Target, a bacterial LysR substrate-binding domain-containing protein: MIKAEFGMIDEIDPKKDYSAYEPQNYHCIAIDDDLYLNAWWPKLLLMQTYFHSLDHPSQALARHGVTLIPPRSLPAFQEIVLSDRRINQDDQLVDLALKIQAAIDNQKFMIHYGV

Starting antibody Fv: VH: EVQLVESGGGLVQPGRSLRLSCAASGFTFSDDNMHWVRQAPGKGLEWVSGIIHKKGRIGYADSVKGRFIISRDNAKNSLHLQMNSLRVEDTALYYCAKKQTSYDSESDETVYPYETVWGQGTTVTVSS VL: QSVLTQPPSVSGAPGQRVTISCTGSSSSIEYITFVHWYQQLPGTAPKLLIYDNDERPSGVPDRFSGSKSGTSASLAITGLQAEDEADYYCQSYDVLKPEGVFGGGTRLTVL

Computed backbone of the complex, before any changes:
Amino acid sequence: MIKAEFGMIDEIDPKKDYSAYEPQNYHCIAIDDDLYLNAWWPKLLLMQTYFHSLDHPSQALARHGVTLIPPRSLPAFQEIVLSDRRINQDDQLVDLALKIQAAIDNQKFMIHYGV
Amino acid sequence: EVQLVESGGGLVQPGRSLRLSCAASGFTFSDDNMHWVRQAPGKGLEWVSGIIHKKGRIGYADSVKGRFIISRDNAKNSLHLQMNSLRVEDTALYYCAKKQTSYDSESDETVYPYETVWGQGTTVTVSS
Amino acid sequence: QSVLTQPPSVSGAPGQRVTISCTGSSSSIEYITFVHWYQQLPGTAPKLLIYDNDERPSGVPDRFSGSKSGTSASLAITGLQAEDEADYYCQSYDVLKPEGVFGGGTRLTVL
Repeated sequence: MIKAEFGMIDEIDPKKDYSAYEPQNYHCIAIDDDLYLNAWWPKLLLMQTYFHSLDHPSQALARHGVTLIPPRSLPAFQEIVLSDRRINQDDQLVDLALKIQAAIDNQKFMIHYGV
Repeated sequence: EVQLVESGGGLVQPGRSLRLSCAASGFTFSDDNMHWVRQAPGKGLEWVSGIIHKKGRIGYADSVKGRFIISRDNAKNSLHLQMNSLRVEDTALYYCAKKQTSYDSESDETVYPYETVWGQGTTVTVSS
Repeated sequence: QSVLTQPPSVSGAPGQRVTISCTGSSSSIEYITFVHWYQQLPGTAPKLLIYDNDERPSGVPDRFSGSKSGTSASLAITGLQAEDEADYYCQSYDVLKPEGVFGGGTRLTVL
């Protein structure tokens, strides 16, 4: 079972390279990559993101390395997660939706570690 | 077979307390979402409270928030509803219910059938 | 406060098709993405008919079907039979609050 990790950045640093693996700094949770992210891939491709730093615009979630998800893209991400049929019985998806909502409400970036 | 049996209903005066129990069998209790649903005489269904996450996320309907306390005892395979400061409008048949889907860890897929199981209910009457 | 609105009653003759609507309020729209339907025969506990908008549990006839578009959901019953006379409830769940909500119920009469 391969897991991706999602966290929240309290204050985005526009000069920082976030490629270092430090998930505990962002209170990350783990999500089964093969179960969820592959199913979401067509919708994820429409989501604007950044790879490693704000200097590198990207889209979707990187399979390897670090993706930064800006506040403006989080409503689209939340819609993807809440529309998954497994949400009513899957604690991982509920945990992710809660974290996304907290980031939306506080207008903060999220951070994603690929596998 | 999955079974839910409610108990603890009765006649009580307004302002008093009552504790409902739901004995469960035929499933792994700690992995399932559990709920209390009530139905006043001649009225529709009303969701009262639920435990919905392995980490114990709990919800309450606004009408009972601050007065009712849901809890789960996984060792005894039971769900409870502590009902404090009871009001006449709390008079209802109280059901214990579970929603389930089966998850197949070998295939990493939800396995049907999906079902909801209800008990027969226990009656609470709040009257002077 | 989340609200699901259903018509209080619908009717149909044997063999006909009827539909029952369920419409979410604006306060619940963001988190009600899946609607479930229950049948309650007189004097009995509710029975799940449709889950996750359009899925049928094992043992529910295929003449029962569900659909959802935006904040509105529908239960359709085709080939109406006398035993379908019951109360029908839609139900949804906000996973973030968390909070469950039932519609007010619809009494189906078979003429």

The site comprised mainly helical target residues between Q78 and L98, with D84, Q89 and D90 in loops. It offered acidic groups (E79, D91, D95), the basic R85 and nonpolar side chains (L82, I87, V94, A97, L98). Numbering is sequential along each chain. All structures and outcomes here were computed from models of the interface, and none was measured.

## Design 1: heavy-chain position 101

The heavy-chain swap T101→Y in CDR-H3 strengthened predicted binding and was carried forward. Both residues rested against target Q89, but the larger side chain may have covered it more fully. Light-chain E55 also gained packing against target R85.

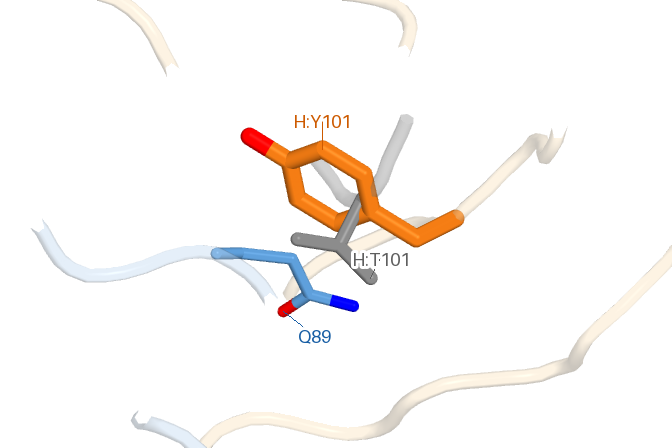
Heavy-chain T101→Y beside target Q89, with the old side chain in gray, the new one in orange and the target in blue. Here and below, any dashes link polar atoms that lie close in one sampled model; the text goes by what most predictions agree on, which may be fewer bonds.

## Design 2: heavy-chain position 54

Heavy-chain K54→E in CDR-H2 left predicted binding about level with the best design so far and was not kept. Either residue hydrogen-bonded to target D91 through its own backbone. That may explain why the charge reversal was tolerated, even though it brought two acids close together.

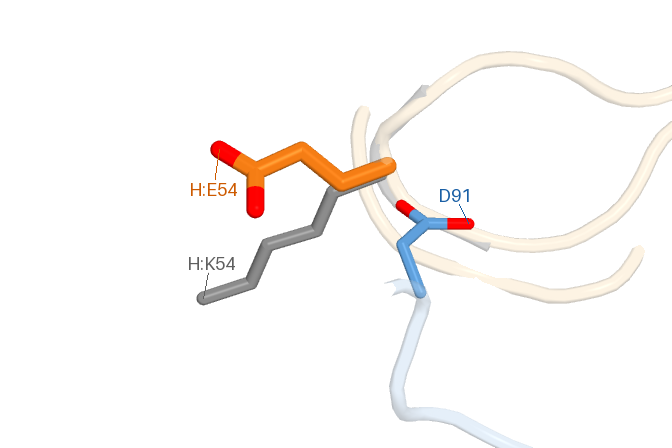
Heavy-chain K54→E beside target D91.

## Design 3: light-chain position 52

Light-chain D52→E in CDR-L2 made little difference to the modelled interface and was set aside. Glutamate retained the packing against target R85 and added a salt bridge and a backbone hydrogen bond to it, while light-chain Y31 and T33 gained contacts with target L82. The contacts did not explain the lack of benefit.

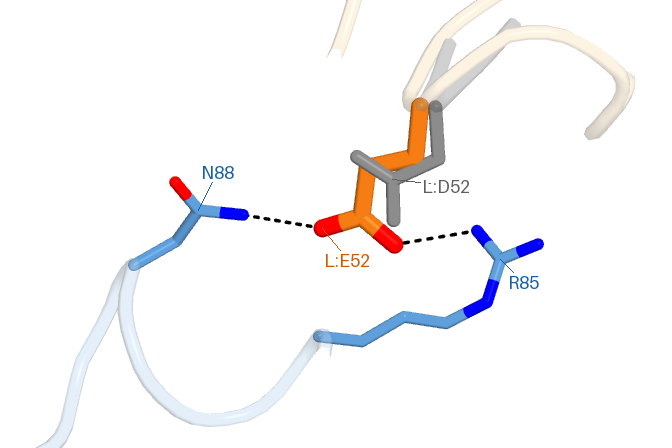
Light-chain D52→E with target R85 and N88.

## Design 4: heavy-chain position 57

With heavy-chain R57→Y in CDR-H2, predicted binding was far weaker. In the best design so far, arginine formed salt bridges with target D91 and D95 and lay against V94. The tyrosine variant could not be placed reliably, so the loss of charge pairing was a likely but unconfirmed cause.

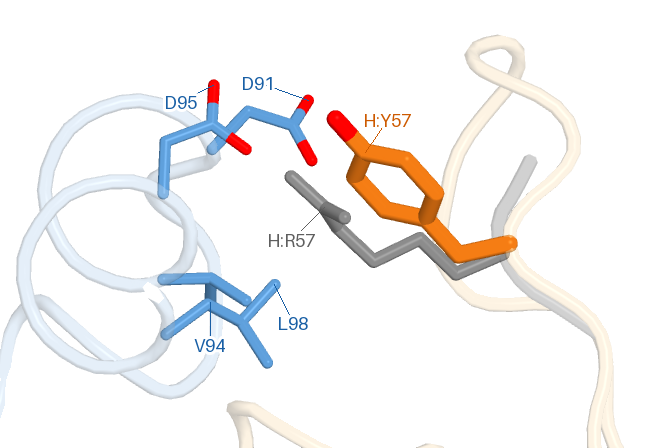
Heavy-chain R57→Y, with the variant overlaid on the earlier pose, near target D91, V94, D95 and L98.

## Design 5: heavy-chain position 57

Heavy-chain R57→D was expected to hurt binding severely. No dependable pose emerged for this variant. Aspartate removed the positive charge that had paired with target D91 and D95, and would presumably repel both.

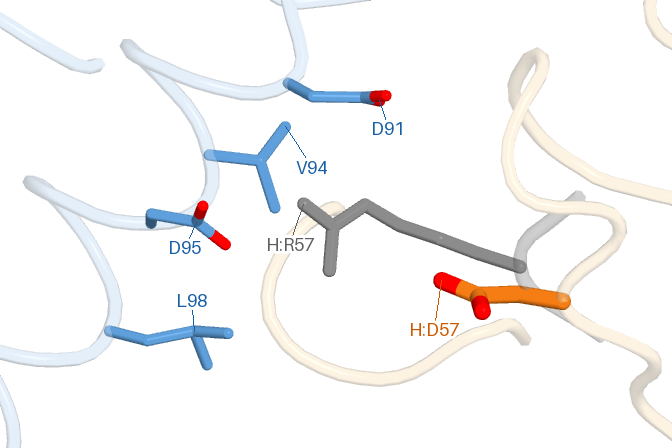
Heavy-chain R57→D with target D91, V94, D95 and L98.

## Design 6: light-chain position 96

After light-chain L96→F in CDR-L3, the modelled interface deteriorated sharply. Leucine had nestled against target A97 and L98. Phenylalanine touched both and also reached Q101, while light-chain F34 gained contact with target I87. These additions did not account for the decline, although the rigid ring may have fitted the helix surface poorly.

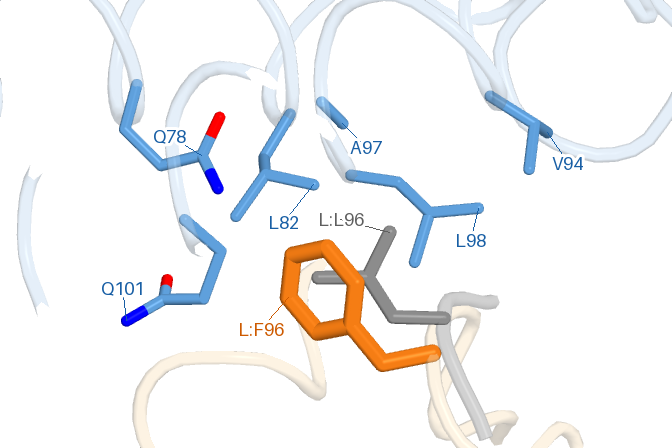
Light-chain L96→F among target Q78, L82, V94, A97, L98 and Q101.

## Design 7: light-chain position 34

Light-chain F34→Q in CDR-L1 made predicted binding much weaker. The ring had lain across target S83, D84 and R85. Glutamine still packed against R85 and hydrogen-bonded to N88 and the S83 backbone, but heavy-chain H53 lost contacts with target I87, Q89 and D90. The new polar bonds apparently could not make up for the broad aromatic surface and the disturbance elsewhere.

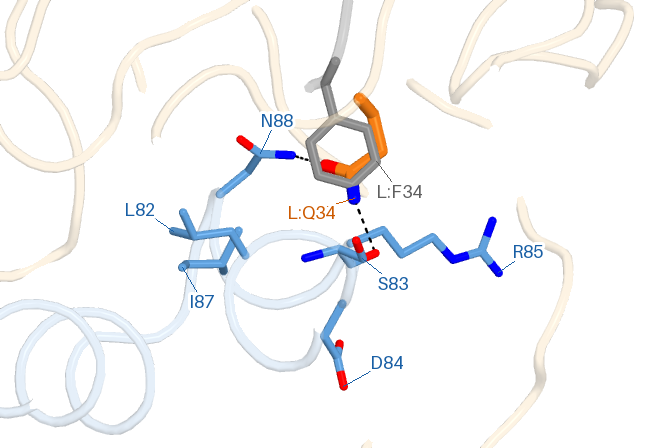
Light-chain F34→Q with target L82, S83, D84, R85, I87 and N88.

## Design 8: heavy-chain position 57

Heavy-chain R57→L caused a large deterioration in the modelled interface. The antibody adopted a different pose, with leucine against target A97 and L98 and the salt bridges to D91 and D95 gone. This suggested that arginine helped set the binding orientation in a way that nonpolar contact could not.

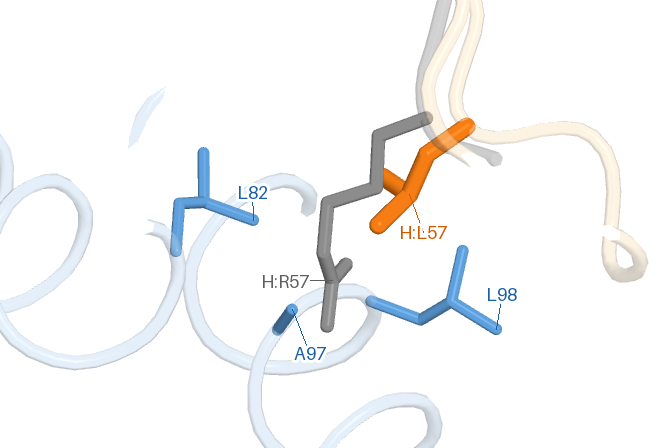
Heavy-chain R57→L, with the old binder overlaid on the new pose, near target L82, A97 and L98.

## Design 9: heavy-chain position 55

For heavy-chain K55→S in CDR-H2, predicted binding was weaker. Serine kept the backbone hydrogen bond to target D91 and added one from its side chain, but gave up lysine's packing against D91 and salt bridge to D95. Neighbouring heavy-chain H53 and K54 also lost contacts, which gains at heavy-chain Y103 and light-chain Y31 did not offset. Lysine's reach and charge probably suited this acidic patch better.

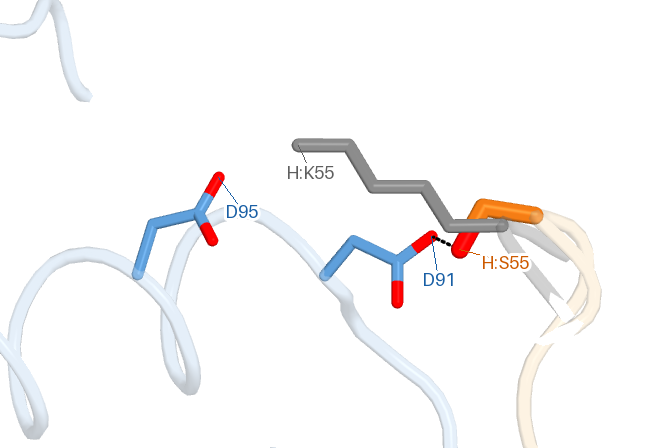
Heavy-chain K55→S beside target D91 and D95.

## Design 10: heavy-chain position 112

Heavy-chain Y112→R in CDR-H3 was expected neither to help nor to hurt, and tyrosine stayed. It had leaned on target R85 and R86, whereas arginine made no lasting contact with the target. That packing therefore seemed to contribute little.

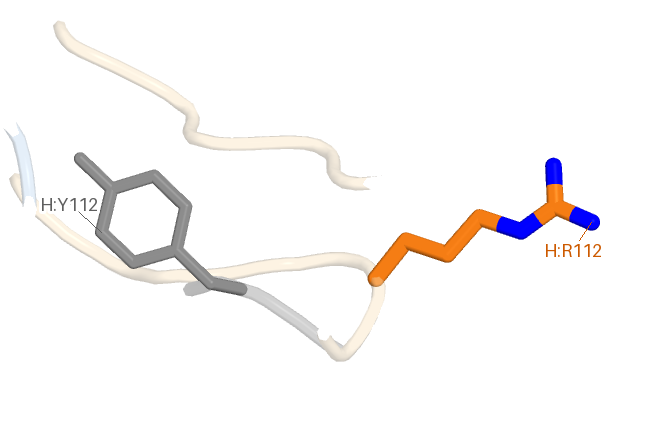
Heavy-chain Y112→R, with the old binder overlaid on the new pose and no target residue close enough to draw.

## Design 11: heavy-chain position 101

Heavy-chain Y101→L left the modelled interface about as good as before and was not adopted. Leucine packed against target Q89, as tyrosine had. The earlier gain over threonine thus probably reflected side-chain bulk more than the ring or its hydroxyl.

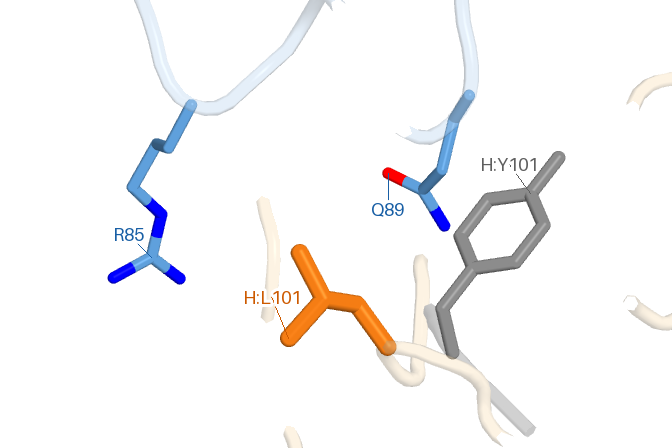
Heavy-chain Y101→L with target R85 and Q89.

## Design 12: light-chain position 33

With light-chain T33→Y in CDR-L1, the modelled interface improved, and the swap joined heavy-chain Y101 in the best design so far. Threonine had only grazed target L82 and S83. Tyrosine packed against both and extended to E79, which it touched and hydrogen-bonded. Its ring and polar tip appeared well matched to a helix face bearing both nonpolar and acidic groups.

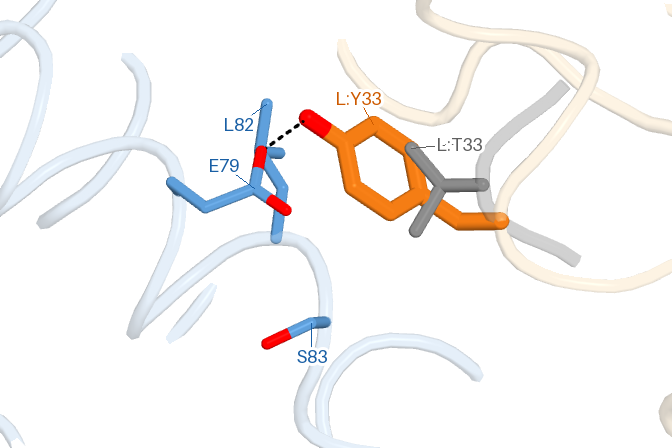
Light-chain T33→Y with target E79, L82 and S83.

## Design 13: light-chain position 94

Light-chain D94→N in CDR-L3 had no appreciable effect on predicted binding and was dropped. Neither residue engaged the target consistently, so the charge probably mattered little to the interface.

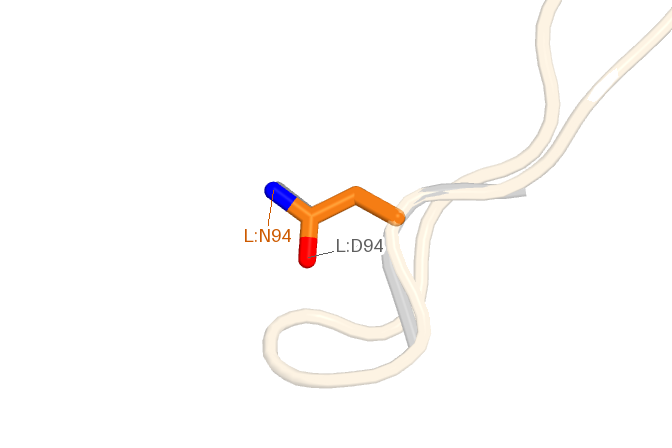
Light-chain D94→N, with no target residue near enough to show.

## Design 14: heavy-chain position 57

Heavy-chain R57→T greatly weakened predicted binding. Threonine merely brushed target D91, forfeiting both salt bridges and the contact with V94. Heavy-chain H53, K54 and Y101 lost contacts as well. Aromatic, acidic, aliphatic and small polar replacements had now all fared badly, pointing to a need for a long, positive side chain.

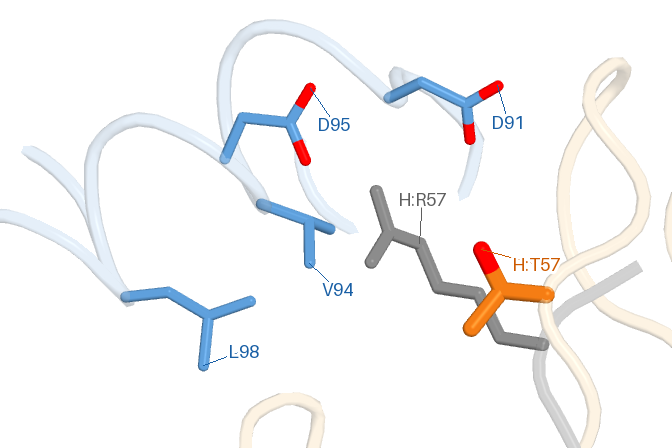
Heavy-chain R57→T with target D91, V94, D95 and L98.

## Design 15: heavy-chain position 112

The heavy-chain swap Y112→G was expected to hurt binding. Tyrosine had no persistent target contact in the best design so far, and glycine made none either. Elsewhere, heavy-chain H53 and Y101 lost packing against target D90 and N88, respectively, and light-chain L96 exchanged target L82 for Q101. Since arginine had been tolerated, glycine may have acted indirectly by loosening CDR-H3.

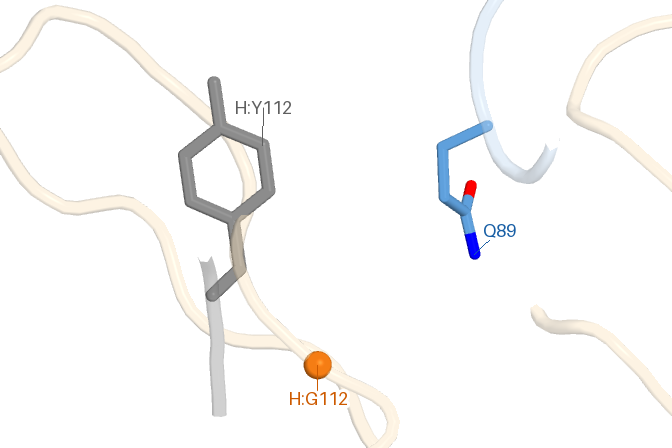
Heavy-chain Y112→G with target Q89.

## Design 16: light-chain position 93

Following light-chain Y93→R in CDR-L3, the modelled interface deteriorated greatly. Tyrosine had made no stable target contact. Arginine hydrogen-bonded to target N88, as did light-chain D52, while heavy-chain H53 lost its packing against N88 and its bonds to the I87 and N88 backbone. The new bonds may have displaced a more valuable arrangement.

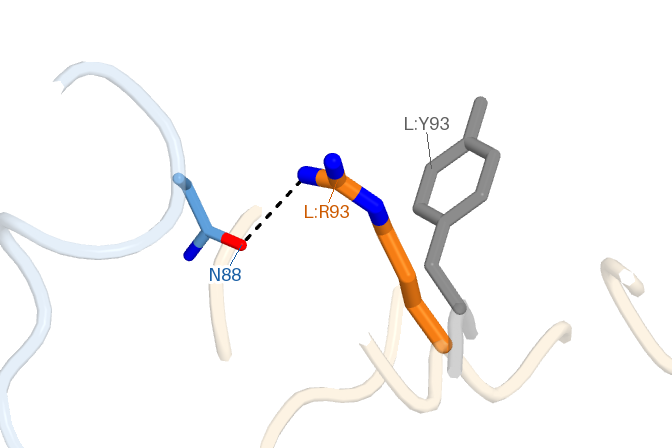
Light-chain Y93→R beside target N88.

## Design 17: light-chain position 30

Light-chain E30→K in CDR-L1 left predicted binding essentially unchanged and was not retained. Glutamate had no regular partner on the target, and lysine only skimmed target L82 and Q101, consistent with a peripheral position that accepted either charge.

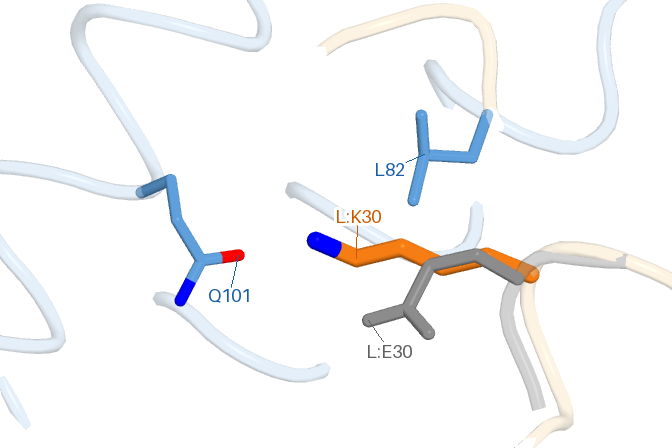
Light-chain E30→K near target L82 and Q101.

## The resulting design

The best design overall carried heavy-chain T101→Y and light-chain T33→Y. Its predicted binding was far stronger than that of the starting antibody, and its interface was modelled with confidence.

Final sequence: VH: EVQLVESGGGLVQPGRSLRLSCAASGFTFSDDNMHWVRQAPGKGLEWVSGIIHKKGRIGYADSVKGRFIISRDNAKNSLHLQMNSLRVEDTALYYCAKKQYSYDSESDETVYPYETVWGQGTTVTVSS VL: QSVLTQPPSVSGAPGQRVTISCTGSSSSIEYIYFVHWYQQLPGTAPKLLIYDNDERPSGVPDRFSGSKSGTSASLAITGLQAEDEADYYCQSYDVLKPEGVFGGGTRLTVL

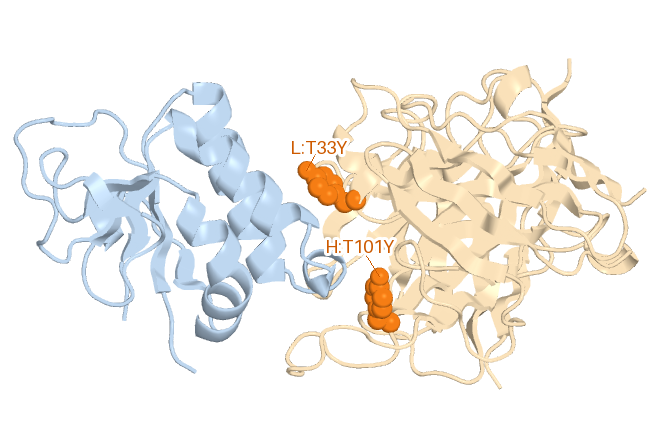
The whole final complex, with the target in pale blue, the binder in pale orange and the side chains that differ from the start as orange spheres.

## What the predictions favored

The predictions favored long, positive side chains opposite target D91 and D95, above all heavy-chain R57, supported by heavy-chain K55. Beside them, heavy-chain H53 hydrogen-bonded to the backbone of target I87, N88 and Q89. It was never swapped, but it lost contacts in several designs with weaker predicted binding. Light-chain D54 and E55, also untested, supplied acidic partners for target R85.

Along target E79 to R85, the models preferred aromatic residues, with tyrosine at light-chain 33 and phenylalanine at light-chain 34. Heavy-chain 101 benefited from a bulky residue against target Q89, with tyrosine and leucine serving about equally, whereas light-chain 96 did much better with leucine than phenylalanine against target A97 and L98.

The predictions argued against removing the positive charges at heavy-chain 55 and 57 or trading the light-chain F34 ring for hydrogen bonds. They also disfavored glycine at heavy-chain 112 and arginine at light-chain 93, where the original tyrosines seemed to support the interface indirectly. Added contacts alone did not ensure stronger predicted binding, particularly when those of heavy-chain H53 were lost in exchange.